# Side-chain replacements in a minibinder for the repressor ArsR

The target is ArsR from Actinomycetes, the repressor of an arsenic resistance operon. The binding site spans a helical surface and the neighbouring strands and loop.

Target sequence: MVREPLGEEAAAELARMFKALSDPVRLRLLSLIASYEGGEACVCDLTGPFDVSQPTISHHLKVLREAGLVGSERRGTWVYYWVLPAALAKLSALLQAGAVPAGAVPAGAGAVPAEAGA

Starting binder, 90 residues: MSKSEKALEKALELAEEFVKKHEMSDEARELLSEILSILIDFVENENSDEEREFKRKMVISLFFGLFDLMPSEADEDVMEMFDYALAVFN

On the target, the helical part of the site includes Val43, Cys44 and several residues from Gln54 to Glu66. The strands supply Ser72, Arg74, Trp78, Val79 and Tyr81, and the loop supplies Thr77.

All structures and outcomes described here are predictions from models, and none has been checked by experiment. Each design makes one replacement in the parent sequence, meaning the best binder so far, and only an improvement is carried forward.

## Phenylalanine 64 to tryptophan

With phenylalanine 64 changed to tryptophan, the binder is predicted to bind less well than the starting sequence. Phe64, on the binder's third helix, rests against target Val43, Thr47, Ile57, Ser58, Leu61 and Tyr81. With tryptophan, no reliable bound arrangement emerges, perhaps because the larger ring lacks room.

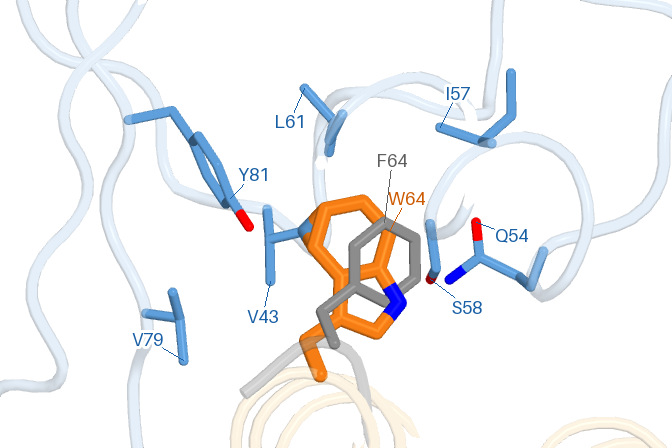
Phenylalanine 64 to tryptophan, with the old side chain gray, the new one orange and target residues, including Val43, Ser58 and Tyr81, blue. These views use one predicted model apiece and draw its polar contacts as dashes; the text counts only contacts that most of the models share.

## Phenylalanine 64 to aspartate

The phenylalanine 64 to aspartate variant behaves as an improved binder in the model. Aspartate keeps contact with target Val43 and Tyr81 and forms hydrogen bonds to Ser58 and Tyr81, although binder Glu34 loses its salt bridge to target Arg74. Either the smaller size or the pairing with hydroxyl groups could explain the gain. This design becomes the parent sequence.

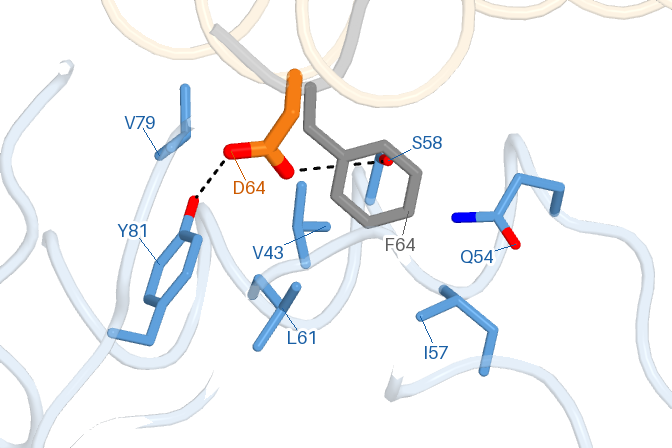
Phenylalanine 64 to aspartate, near target Val43, Ser58, Leu61 and Tyr81.

## Aspartate 64 to alanine

The computed outcome of aspartate 64 to alanine is a large gain in binding. Alanine gives up both hydrogen bonds and touches only target Val43. Elsewhere, binder Asp68 gains a hydrogen bond to target Ser72, and binder Leu86 gains contact with target Pro55. A methyl group may let the helix settle more comfortably while avoiding the cost of burying a charge. Ala64 is carried forward.

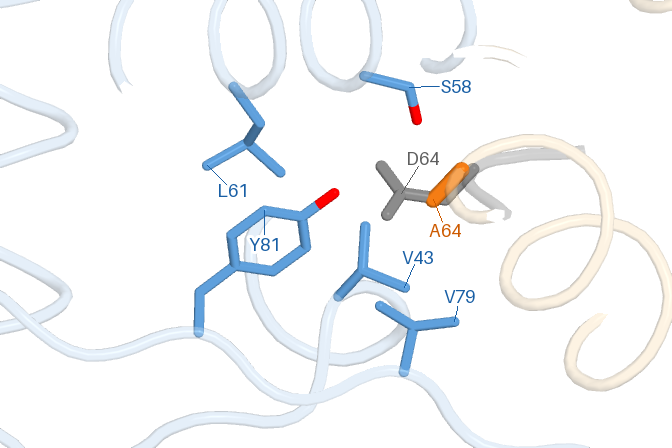
Aspartate 64 to alanine, near target Val43, Ser58 and Tyr81.

## Phenylalanine 67 to valine

The predicted affinity of the phenylalanine 67 to valine variant comes out behind that of the parent sequence. The ring lies against target Ser58, His59 and Lys62. Valine retains Ser58 and Lys62, including a backbone hydrogen bond to the latter, but no longer reaches His59. Binder Asp75 also stops packing against that histidine, so poorer coverage of it is a plausible cause.

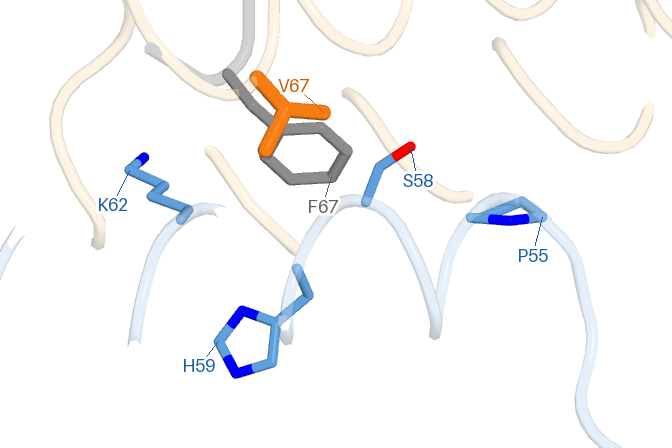
Phenylalanine 67 to valine, with target Pro55, Ser58, His59 and Lys62.

## Lysine 57 to tyrosine

The lysine 57 to tyrosine mutant is expected to bind far less avidly than the parent sequence. Binder Lys57 lies against target Cys44 and Trp78, a reminder that lysine's long carbon chain can serve as a packing surface. The tyrosine design yields no convincing complex. A rigid ring may be unable to fit where the flexible chain does.

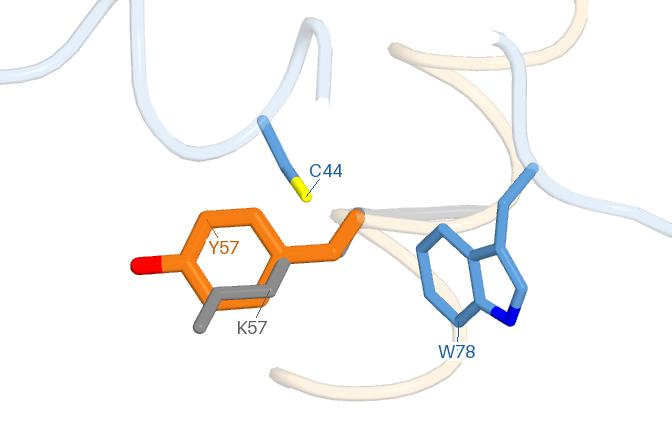
Lysine 57 to tyrosine, with target Cys44 and Trp78.

## Alanine 64 to valine

Carrying alanine 64 to valine, the binder is severely impaired in modelled binding. Alanine sits against target Val43, whereas the valine design cannot be placed on the target with confidence. Valine branches right beside the backbone, which may crowd this spot, and it also favors helices less than alanine does.

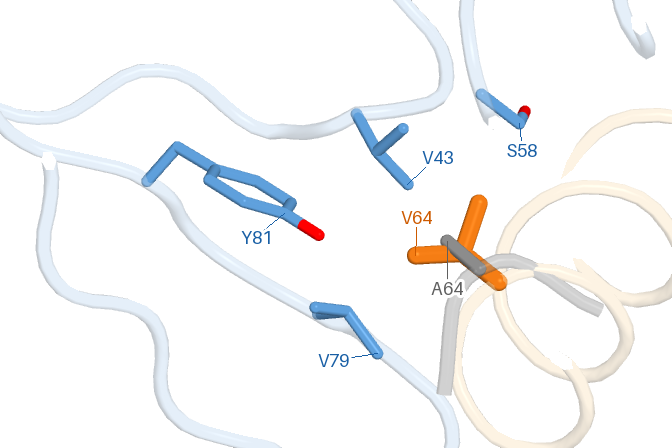
Alanine 64 to valine, with target Val43, Ser58, Val79 and Tyr81.

## Methionine 70 to aspartate

The methionine 70 to aspartate variant is predicted to be a badly compromised binder. Met70, in a binder loop, makes a backbone hydrogen bond to target Lys62, and with aspartate the binding geometry becomes uncertain. A backbone contact alone does not explain this. The methionine side chain may help hold the loop in shape.

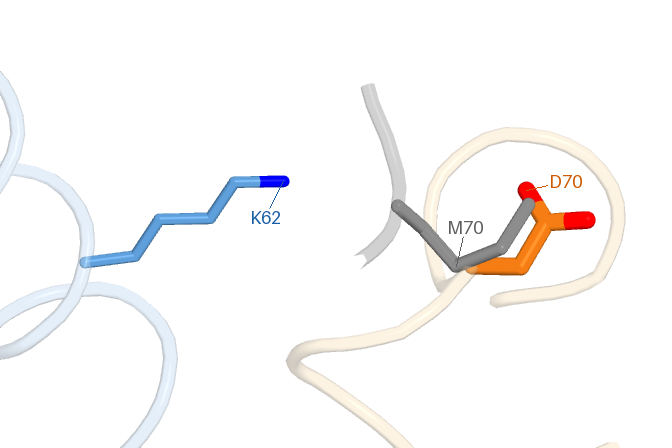
Methionine 70 to aspartate, with target Lys62.

## Aspartate 83 to glycine

The outcome of aspartate 83 to glycine is a predicted loss of binding. Both residues only graze target Pro55, so the contacts offer no explanation. Glycine's flexibility could destabilize the binder's fourth helix, where this position sits.

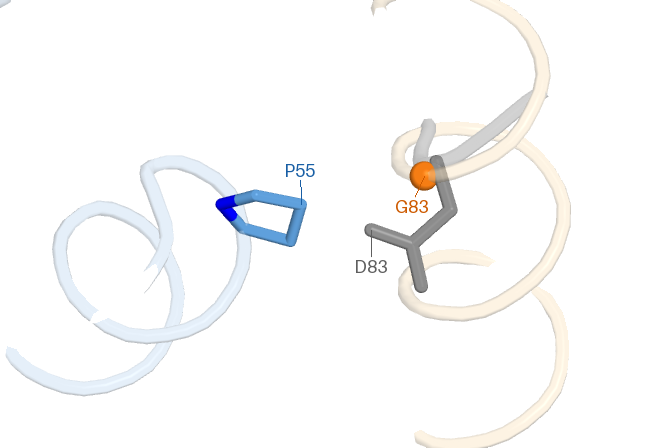
Aspartate 83 to glycine, with target Pro55.

## Leucine 86 to arginine

Set against the parent sequence, the computed affinity of the leucine 86 to arginine variant falls far behind. Leu86, on the binder's fourth helix, covers target Gln54 and Pro55, while arginine leaves no dependable model of the complex. A long, charged side chain is probably a poor match for the nonpolar proline ring.

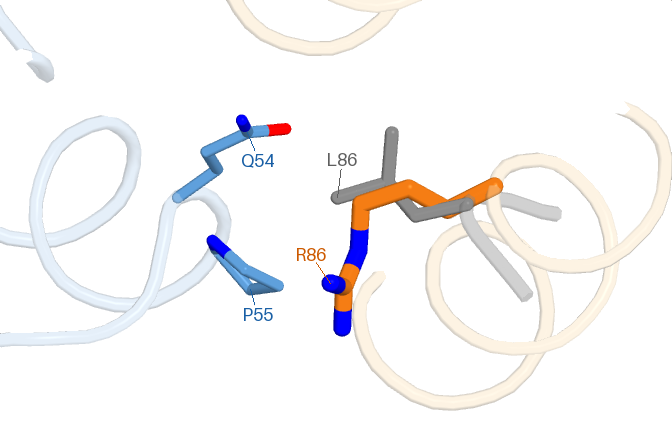
Leucine 86 to arginine, with target Gln54 and Pro55.

## Leucine 31 to phenylalanine

The leucine 31 to phenylalanine mutant is expected to bind less avidly than the parent sequence. From the binder's second helix, leucine leans on target Arg74. Phenylalanine keeps that contact and adds target Val79, so the contacts do not account for the loss. Touching more of the target does not guarantee a better design.

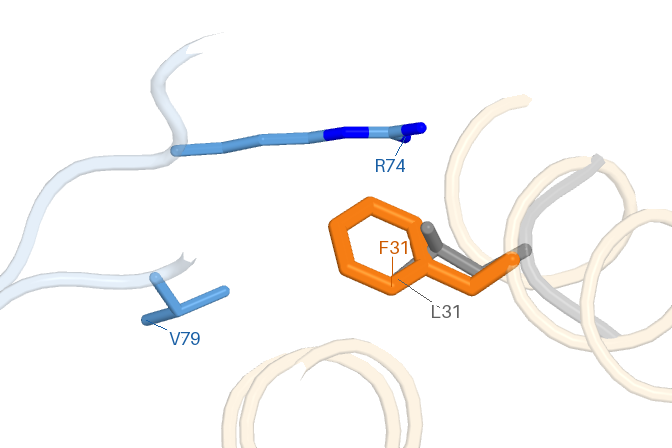
Leucine 31 to phenylalanine, with target Arg74 and Val79.

## Serine 61 to leucine

With serine 61 changed to leucine, predicted binding is greatly impaired. Ser61, on the binder's third helix, forms hydrogen bonds to the backbone of target Thr77 and Val79 and nestles against Trp78. The leucine design finds no well-defined position on the target. Its side chain cannot make those bonds and is probably too bulky to sit so near the target's backbone.

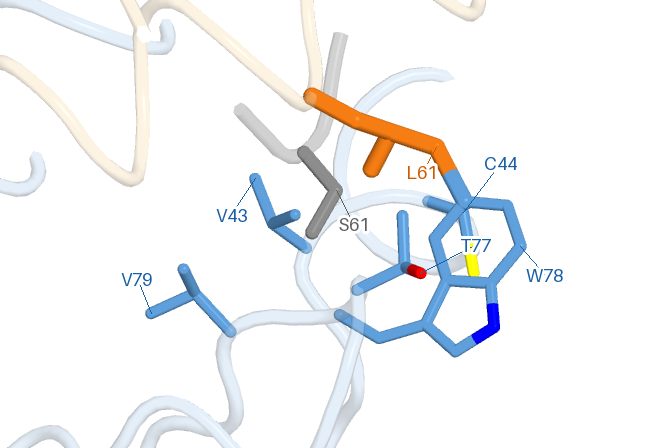
Serine 61 to leucine, with target Thr77, Trp78 and Val79.

## Serine 72 to glutamine

In the model, the serine 72 to glutamine variant behaves about the same as the parent sequence. The binder's Ser72, early in its fourth helix, makes a hydrogen bond to target Glu66. Glutamine loses it and merely brushes target Lys62, which suggests that this bond contributes little. The parent sequence keeps serine.

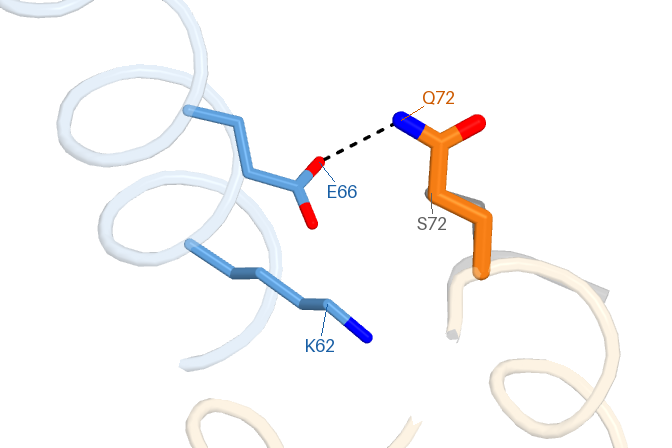
Binder serine 72 to glutamine, with target Lys62 and Glu66.

## Aspartate 68 to lysine

The modelled outcome of aspartate 68 to lysine is a large loss of binding. Asp68, on the binder's third helix, engages target Arg65 through packing, a salt bridge and a backbone hydrogen bond. It also forms hydrogen bonds to target Ser72 and Tyr81. Lysine gives no trustworthy bound structure, probably because it brings a positive charge up to the arginine.

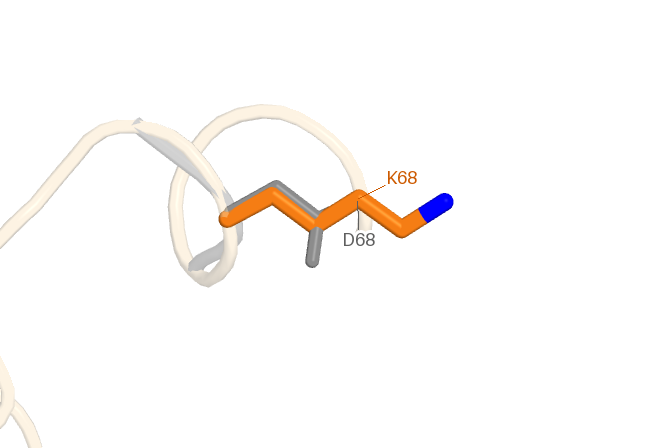
Aspartate 68 to lysine, with the old binder laid onto the new pose and no target residues drawn.

## Aspartate 75 to serine

The predicted affinity of the aspartate 75 to serine variant comes out far behind that of the parent sequence. Asp75, on the binder's fourth helix, lies against target His59 and Lys62, making a hydrogen bond to the first and a salt bridge to the second. Serine scarcely reaches either, so both length and negative charge appear to matter.

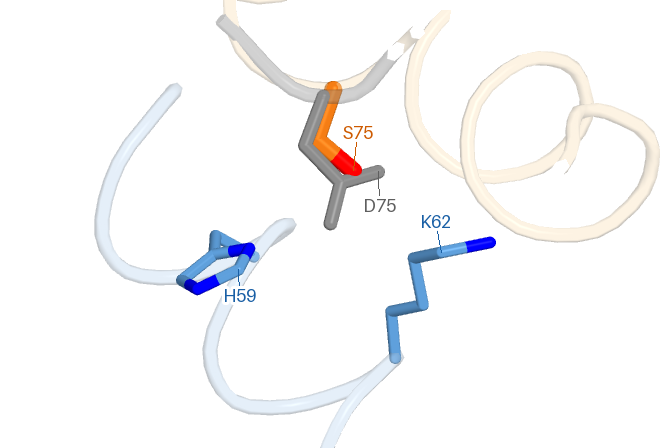
Aspartate 75 to serine, with target His59 and Lys62.

## Methionine 58 to phenylalanine

The methionine 58 to phenylalanine mutant is expected to bind much less avidly than the parent sequence. Met58, on the binder's third helix, fits against target Thr77 and Trp78. With phenylalanine, the model cannot settle on a complex. Both side chains are hydrophobic, so methionine's slim, flexible shape is the likely difference.

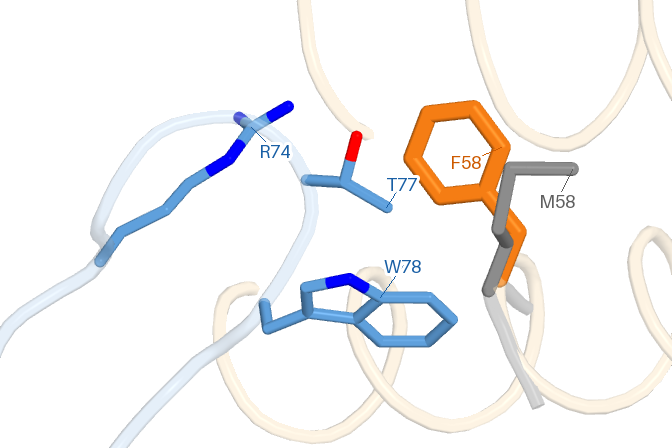
Methionine 58 to phenylalanine, with target Arg74, Thr77 and Trp78.

## Aspartate 68 to glutamate

Carrying aspartate 68 to glutamate, the binder is improved in predicted binding. Glutamate preserves the packing and salt bridge with target Arg65 and the hydrogen bond to Tyr81. It gives up the hydrogen bond to target Ser72 and the backbone bond with Arg65. The contacts alone do not explain the gain, though the longer side chain may position the same charge better. Glu68 is kept.

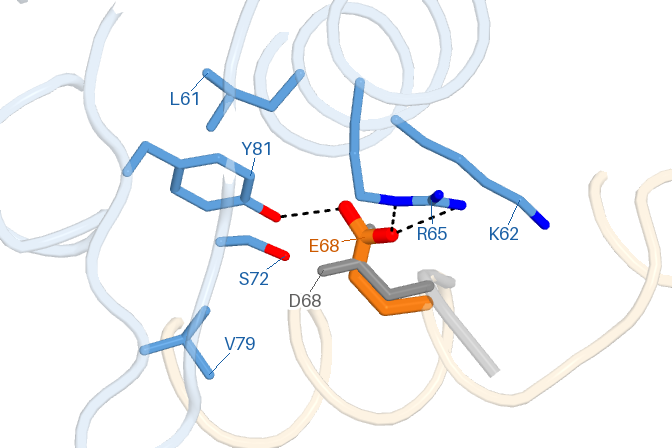
Aspartate 68 to glutamate, with target Arg65, Ser72 and Tyr81.

## The resulting design

The best design combines phenylalanine 64 to alanine with aspartate 68 to glutamate. It is predicted to bind far better than the starting sequence, and its interface is modelled with confidence.

Final sequence: MSKSEKALEKALELAEEFVKKHEMSDEARELLSEILSILIDFVENENSDEEREFKRKMVISLFAGLFELMPSEADEDVMEMFDYALAVFN

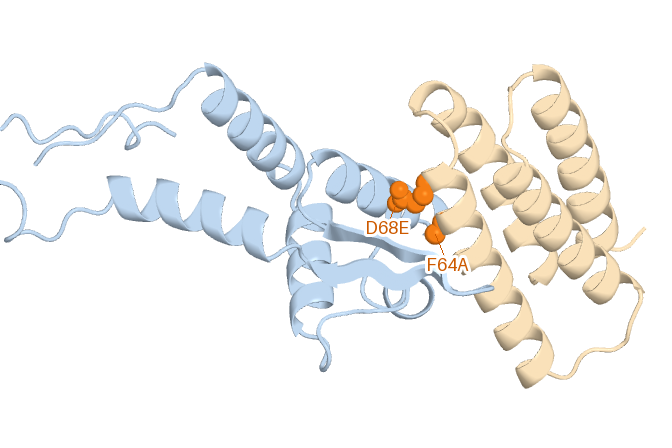
The whole final complex, with the target pale blue, the binder pale orange and the changed side chains, Ala64 and Glu68, as orange spheres.

## What this target wants from a binder

The predictions favor an interface carried mainly by the binder's third and fourth helices, with small side chains at two positions. At 64, facing target Val43, alanine does best of the residues tried, and aromatic rings and valine are best avoided. At 61, serine offers a hydroxyl to the target's backbone that leucine cannot replace.

They also favor acidic residues opposite the target's positive charges: glutamate at binder position 68 for Arg65, and aspartate at 75 for Lys62 and the neighbouring His59. Lysine at 68 or serine at 75 carries a heavy predicted cost.

Around these positions, the models prefer binder Lys57 and Met58 against target Trp78, binder Phe67 across target His59, and binder Leu86 against target Pro55. They disfavor the aromatic replacements tried at 31, 57 and 58, a shorter side chain at 67 and arginine at 86. Binder Met70 and Asp83 are also worth keeping despite little side-chain contact with the target, possibly because they support the binder's own shape.